# A minibinder against a cyclophilin-like domain

A tryptophan on a surface loop is the most distinctive residue of this site, with a proline beside it and tyrosines and a phenylalanine nearby. The target is a cyclophilin-like domain-containing protein, possibly represented here by only one domain, and the binder is a helical miniprotein of 65 residues. All structures and binding outcomes below were computed, and none was tested experimentally.

Target sequence: MKNVITLSAAAAIVLASCGGDTGSKRLKGGSTVSSEVRIKMSFHNQEVIVKMDDHPTSRDFINQLPLTLTFEDYAGTEKISMLTRRLNTESAPSGFDPAAGDFTYYSPWGNLALFYRDFGYSSGLIKLGHIESGREKLADLNGEVTLQRVETGGGESE

Starting binder sequence: QLSPEQIFEAVQDAEYYTDDEIESIKKRLVRATGNEEAVEELVEAAASGEYDEDELLELAERVVQ

Computed backbone of the complex, before any changes:
Amino acid sequence: MKNVITLSAAAAIVLASCGGDTGSKRLKGGSTVSSEVRIKMSFHNQEVIVKMDDHPTSRDFINQLPLTLTFEDYAGTEKISMLTRRLNTESAPSGFDPAAGDFTYYSPWGNLALFYRDFGYSSGLIKLGHIESGREKLADLNGEVTLQRVETGGGESE
Amino acid sequence: QLSPEQIFEAVQDAEYYTDDEIESIKKRLVRATGNEEAVEELVEAAASGEYDEDELLELAERVVQ
């Protein structure tokens, strides 16, 4: 019985009725149905997918992709890589308390930090996104990593 | 493994960081190196305005030793 789709499908078909884009309800421009930009981190024939937040700092990072960066372990809590160009932090909160899976930028040093354990509140730390898949591979994330924006699947225009 | 240059860059602007940011830099340096005493010396030197580049780099080298 694979009728899981029936409920959603009926919705999809009829809501494709969409005149009612109401489902997506367009949040003022730009943010389309899924304002979820994803990036892929590729290393050692593995990949990690990060769902990106949408704010000035995360957009600044996304606009620099693709990048090849070197990641190394930091303190047994995170993987870090120095950026050669600092990100725009003008609108960013003053800090936050990262959780495992958070993909972040540490503005005092200008480095990316991808947490795989808790670290504690850090001023100057800015969340850029969160790992969507591949979190178990973070312990092996060392050395050269290619970061690139992932196209949204599904045949949507654009 | 942090380089002395990375550590120097993190502290070279200490007079422009907030007290909270300075504390977060200390925590990050101690967490990565275990050298609480060397980190405190470095950050204290940077905050005092007594940092020239050579002196801060020497302190940064002690942090990663």

In the starting model, the binder's second helix lay across the target's Tyr74, Tyr106 and Phe119, while its first helix reached the tryptophan, Trp109. Each replacement was made in the binder, on the best design so far.

## Pro108, Phe119 and the edges of the site

The Tyr17Phe variant was a keeper, predicted to bind better than the starting design. In a binder loop, Tyr17 had rested against the target's Pro108 and hydrogen-bonded to its backbone. Phenylalanine gave up the bond but kept the nonpolar contact. The pose shifted, and binder Lys27 gained contact with target Phe119 and a hydrogen bond to the backbone of Tyr121. Losing the hydroxyl may have let the binder settle more favorably.

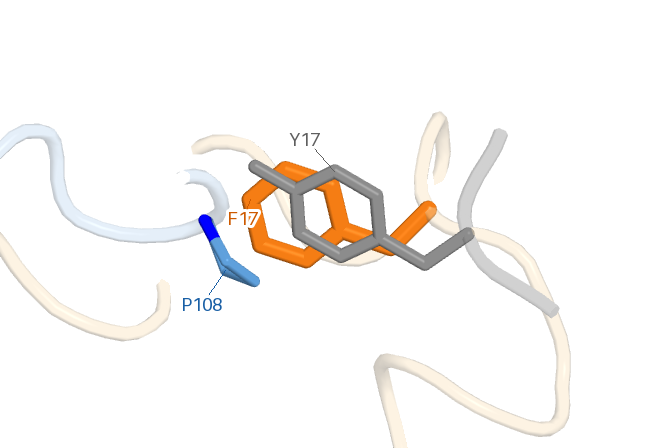
Tyr17Phe beside Pro108, with the old side chain in gray, the new one in orange and target residues in blue. Only one of the repeated predictions is pictured each time, with dashes for its possible hydrogen bonds; only those that persist from model to model count as bonds in the text.

With Arg31Tyr, predicted affinity fell far below that of the best design so far. Arg31, on the second helix, had lain against the target's Ala75 and Phe119. The variant could not be placed reliably, so its contacts are unknown. A rigid ring may fit poorly where a long, flexible chain had served.

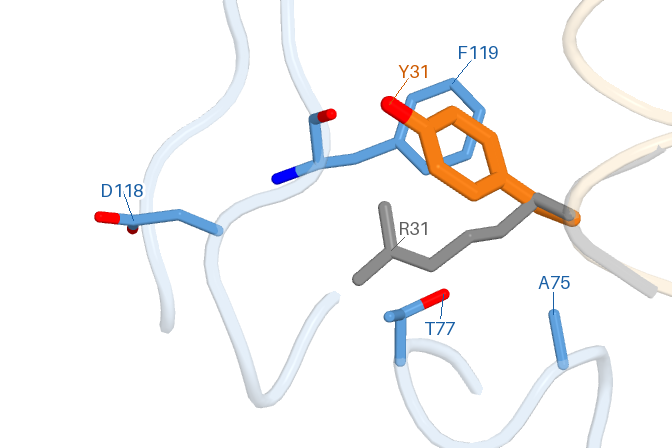
Arg31Tyr overlaid on the earlier pose, near target Ala75, Asp118 and Phe119.

The Glu9Trp variant was predicted to engage the target less strongly than the best design so far. Glu9, on the first helix, had made no lasting contact. Tryptophan reached the target's Met82, and the pose shifted. The added hydrophobic contact perhaps cost more in fit elsewhere than it returned.

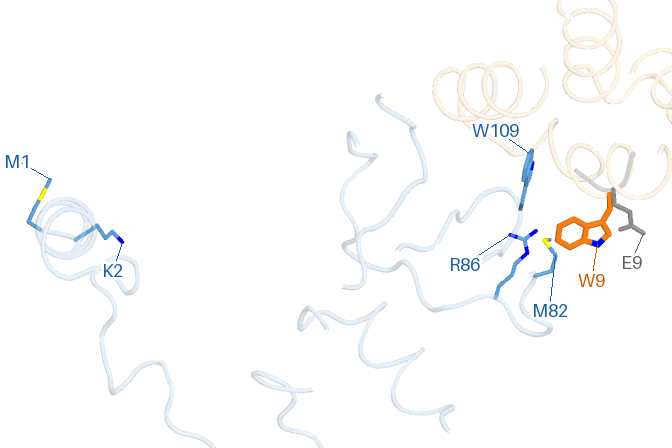
Glu9Trp with target Met82, Arg86 and Trp109.

The Phe17Ala variant was dropped, with far worse predicted binding. It cut the ring that met the target's Pro108 back to a methyl group, and no dependable binding arrangement emerged. This loop position seems to need more bulk than alanine offers.

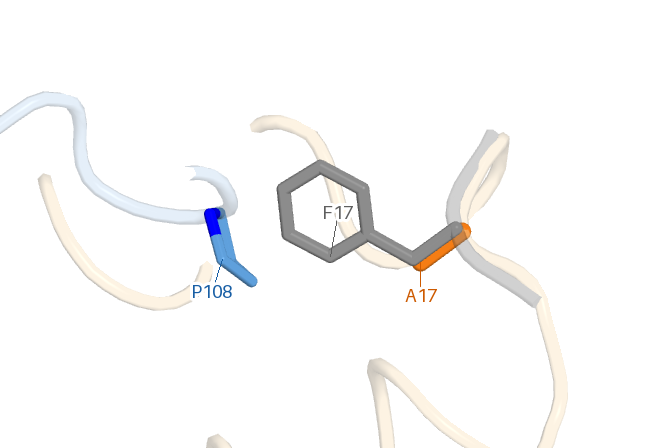
Phe17Ala overlaid on the earlier pose, beside target Pro108.

With Arg31Ala, modelled affinity decreased. Alanine touched the target's Tyr74 in place of Ala75 and Phe119, and the binder shifted. Its Leu2 moved from target Tyr74 to Trp109, its Phe17 moved from Pro108 to Ser123, and its backbone hydrogen bond to Trp109 passed from Ala10 to Gln6. Together with the tyrosine result, this suggests that arginine's combination of reach and flexibility helped hold the pose.

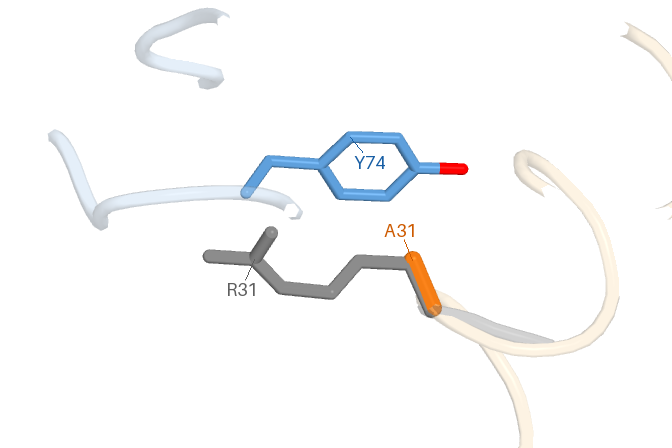
Arg31Ala near target Tyr74, with the earlier binder overlaid on the new pose.

## From Tyr74 across to Tyr121

The Arg28Val variant was predicted to hold the target far less strongly than the best design so far. Arg28, on the second helix, had formed a salt bridge with the target's Glu78 and lain against Tyr106, Trp109 and Phe119, while its backbone hydrogen-bonded to Tyr74. Valine has neither the charge nor the length to take over the side chain's role, and the model found no convincing pose.

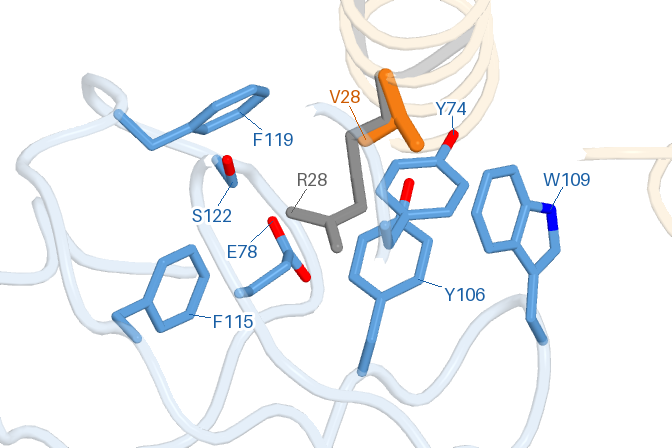
Arg28Val overlaid on the earlier pose, among target Tyr74, Glu78, Tyr106, Trp109 and Phe119.

The Ala32Met variant was discarded, as it was expected to bind far worse. Ala32 sat one helical turn beyond Arg28, against the target's Tyr74. With methionine, the binder's placement became uncertain. An alanine in contact often marks a close approach between two surfaces, and there was probably no room for a longer chain.

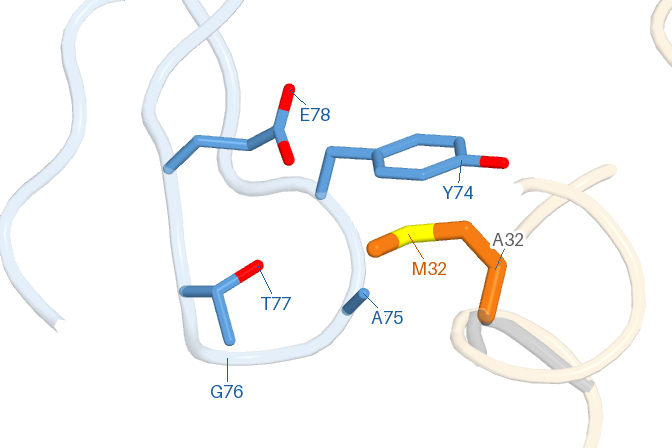
Ala32Met overlaid on the earlier pose, near target Tyr74, Ala75 and Thr77.

With Phe17Arg, computed affinity declined. The binder adopted a different pose, in which arginine touched and hydrogen-bonded to the target's Tyr121 instead of meeting Pro108. Size alone was evidently insufficient here, and a charged tip may suit the proline's surroundings less well than a nonpolar group.

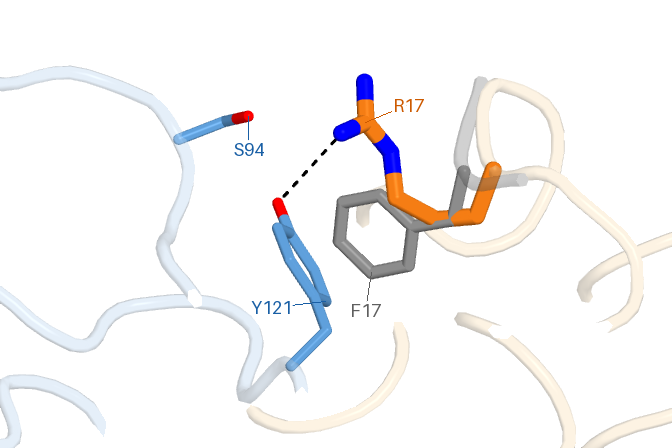
Phe17Arg with target Ser94 and Tyr121, the earlier binder overlaid on the new pose.

The Lys27Arg variant engaged the target far less strongly in the prediction. Lys27, on the second helix, had run alongside the target's Phe119 and hydrogen-bonded to the backbone of Tyr121. Arginine preserved the charge, yet gave no trustworthy pose. Its broad, flat guanidinium group may not fit where lysine's compact amine did.

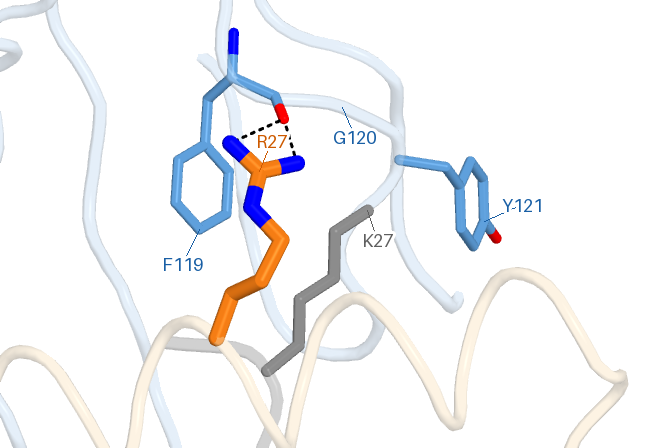
Lys27Arg beside target Phe119, Gly120 and Tyr121.

## Trp109, Glu78 and Tyr106

The Ala10Lys variant was kept, with far better predicted binding than the best design so far. On the first helix, both alanine and lysine touched the target's Trp109 and hydrogen-bonded to it through their backbone. The contacts therefore do not explain the gain. Lysine might cover more of the indole ring with its methylene groups, or bring a positive charge near the aromatic face.

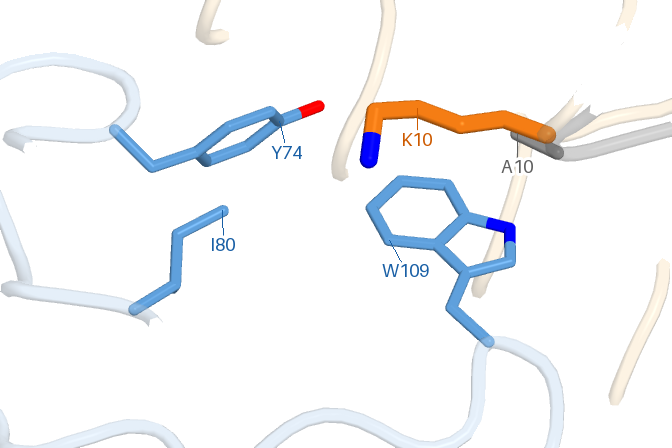
Ala10Lys with target Tyr74, Ile80 and Trp109.

With Arg28Glu, predicted affinity dropped steeply from that of the best design so far, which now carried Phe17 and Lys10. The replacement shortened the side chain that had lain among the target's aromatic rings and reversed its charge. No reliable pose was found. Repulsion from the target's Glu78, formerly the salt-bridge partner, plausibly added to the loss.

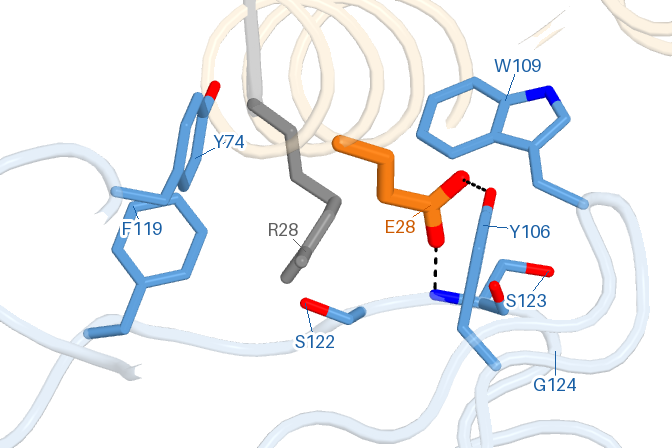
Arg28Glu among target Tyr74, Tyr106, Trp109 and Phe119.

The Ser24Arg variant was modelled as binding far less strongly. Ser24, on the second helix, had nestled against the target's Ser123, hydrogen-bonding to its backbone and to Tyr106. With arginine, the complex could not be modelled with confidence. A short hydroxyl side chain makes such bonds at close range, so a large residue probably crowded the spot.

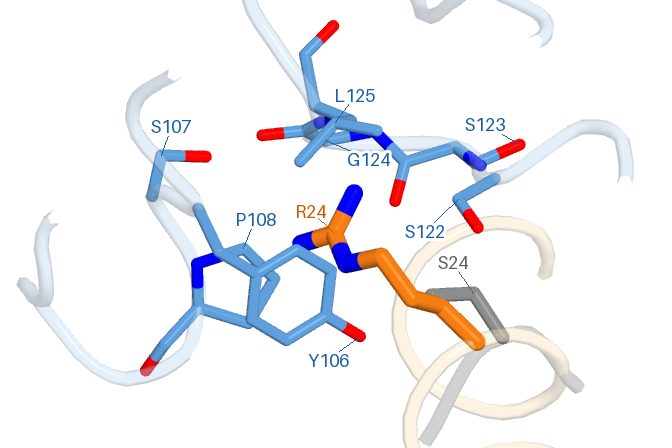
Ser24Arg overlaid on the earlier pose, near target Tyr106, Ser122, Ser123 and Gly124.

The Arg28Val variant, now made with Lys10 present, was dropped again for far worse predicted binding. As before, there was no credible pose. Whatever Lys10 contributed apparently could not make up for losing arginine's salt bridge to the target's Glu78 and its reach among the rings.

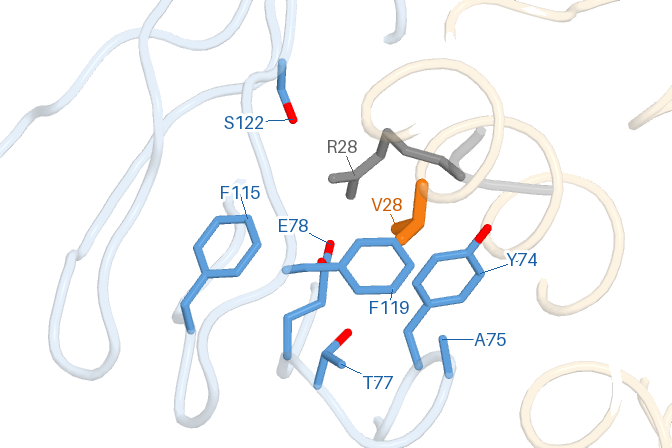
Arg28Val near target Tyr74, Glu78, Phe115 and Phe119.

With Arg28Gln, computed affinity decreased sharply. Glutamine retained the backbone hydrogen bond to the target's Tyr74 and the contacts with Tyr106, Trp109 and Phe119, but lost the salt bridge to Glu78. Both it and binder Ser24 gained hydrogen bonds to target Ser122. Elsewhere, binder Leu2 left target Tyr74, Ala32 left Ala75, and Arg31 lost a hydrogen bond to the backbone of Phe119. Since the aromatic contacts survived, this design points most directly to the positive charge, which valine and glutamate also lacked.

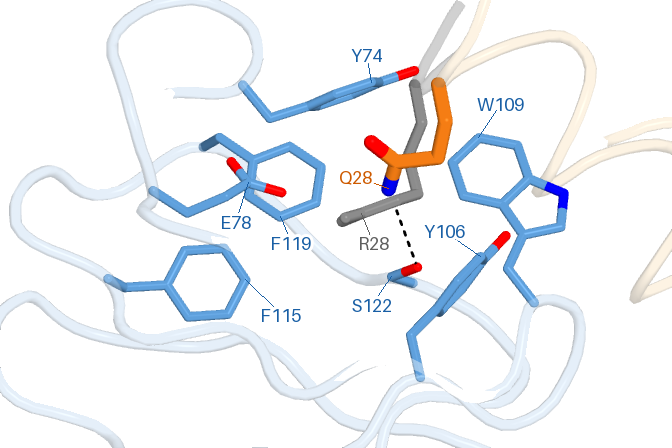
Arg28Gln with target Tyr74, Glu78, Tyr106, Trp109, Phe119 and Ser122.

## Around the Pro108–Trp109 loop

The Glu21Ile variant was predicted to engage the target more strongly than the best design so far, and was carried forward. Glu21, early in the second helix, had touched the target's Pro108. Isoleucine kept that contact and also reached Ser123, while binder Lys27 gained contact with target Gly120. A hydrocarbon side chain is probably a better neighbor for the proline ring than a carboxylate, which prefers to stay hydrated.

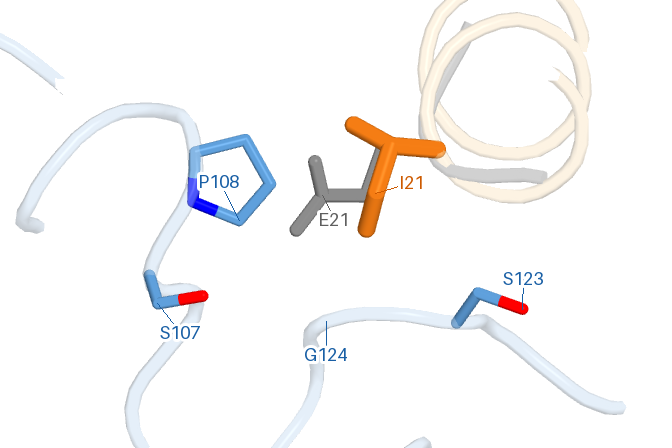
Glu21Ile with target Ser107, Pro108, Ser123 and Gly124.

The Glu15Leu variant brought no real gain or loss in predicted binding and was not retained. Neither residue at this first-helix position made persistent contact with the target. The change from acidic to hydrophobic likely mattered little because it lay outside the interface.

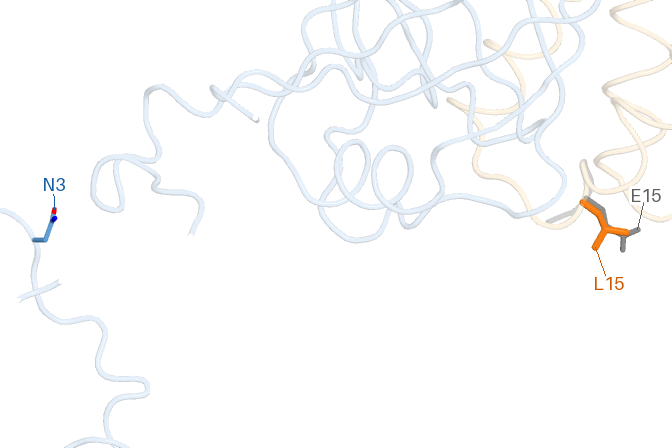
Glu15Leu with target Asn3.

With Phe17Met, modelled affinity roughly matched that of the best design so far, and phenylalanine stayed. Methionine only grazed the target's Pro108, so close contact with the proline cannot be the whole explanation at this position. Taken with tyrosine, alanine and arginine, the result suggests a preference for a sizeable nonpolar side chain, aromatic or not, which may also support the binder's own loop.

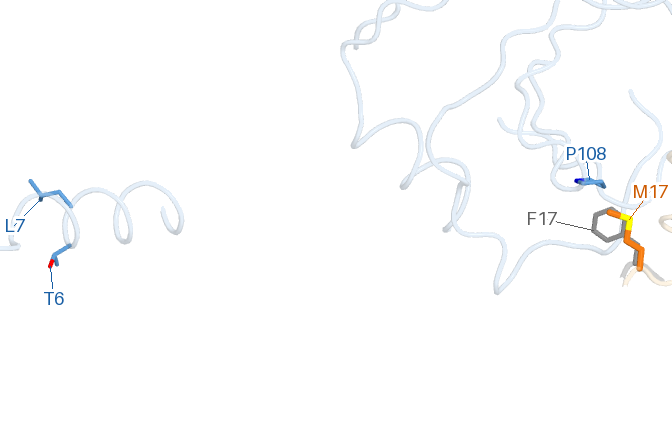
Phe17Met with target Thr6, Leu7 and Pro108.

The Lys10Ile variant was expected to bind far less strongly than the best design so far. Isoleucine still touched the target's Trp109, but the backbone hydrogen bond disappeared. Binder Leu2 moved from target Tyr74 to Trp109, Phe17 lost Pro108, and Ile25 lost Trp109. Alanine and lysine had both allowed the bond, so isoleucine's branching near the backbone may have disturbed the helix's approach.

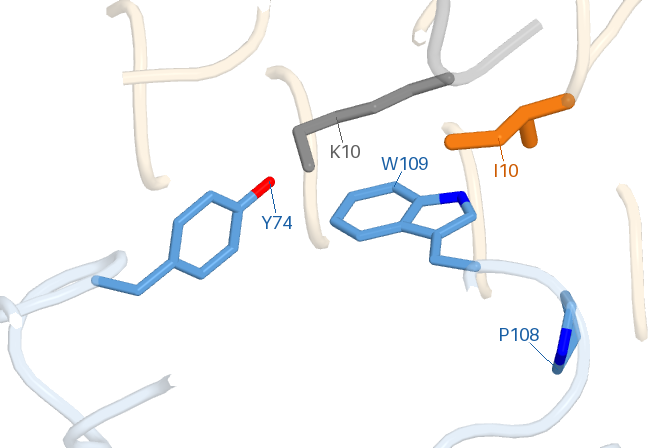
Lys10Ile with target Tyr74, Pro108 and Trp109.

The Ile25Gln variant was set aside, with worse predicted binding. On the second helix, Ile25 had lain against the target's Pro108 and Trp109, with its backbone hydrogen-bonded to Tyr106. Glutamine kept all of this and added a hydrogen bond to Trp109. That bond may not have repaid the cost of drawing a polar amide out of water and against nonpolar rings.

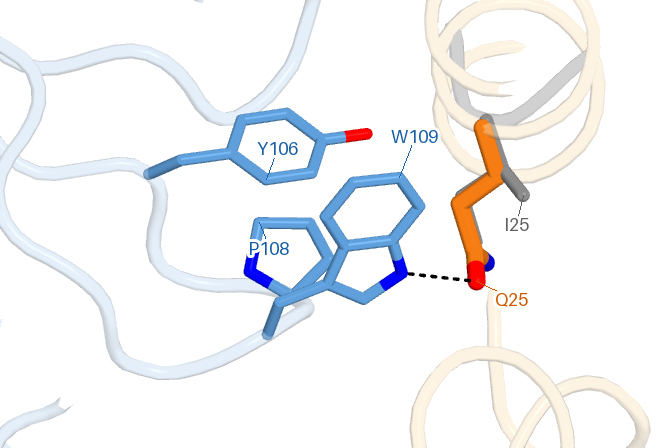
Ile25Gln with target Tyr106, Pro108 and Trp109.

## What this target wants from a binder

The best design overall combined Ala10Lys/Tyr17Phe/Glu21Ile. It had a confidently modelled interface and was predicted to bind far better than the starting design.

Final binder sequence: QLSPEQIFEKVQDAEYFTDDIIESIKKRLVRATGNEEAVEELVEAAASGEYDEDELLELAERVVQ

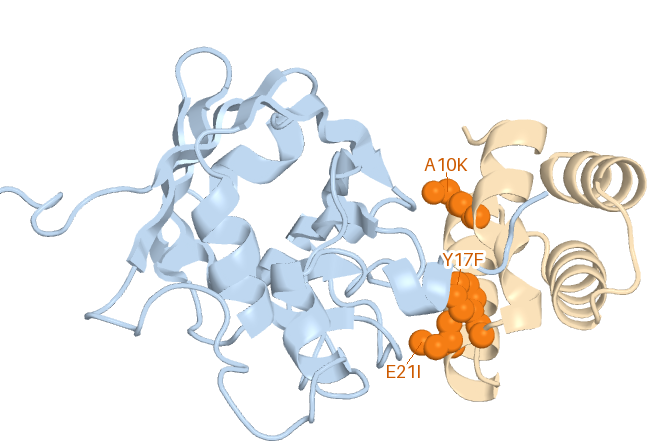
The final complex, with the target in pale blue, the binder in pale orange and the side chains that differ from the start as orange spheres.

The predictions favor an interface carried by the binder's second helix and centered on Arg28, which paired with the target's Glu78 among Tyr106, Trp109 and Phe119. They also favor lysine at binder position 27, reaching the target's Tyr121 backbone, and arginine at 31, alongside Ala75 and Phe119. Small residues appear to suit the close approaches: serine at 24, bonding to the target's Tyr106 and Ser123, and alanine at 32, against Tyr74.

Around the target's Pro108 and Trp109, the models prefer nonpolar side chains, with isoleucine at binder positions 21 and 25 and phenylalanine or methionine at 17. Position 10 was the exception, where lysine against Trp109 was strongly favored over alanine, and over isoleucine too.

The predictions argue against removing the positive charge at binder position 28, adding bulk at 24 or 32, and placing charged or polar groups at 17, 21 or 25. They also caution against treating arginine as interchangeable with lysine at 27, and show no benefit from hydrophobic replacements at the outlying positions 9 and 15. An extra contact or hydrogen bond was no guarantee of better predicted binding, particularly when the existing pose was disturbed.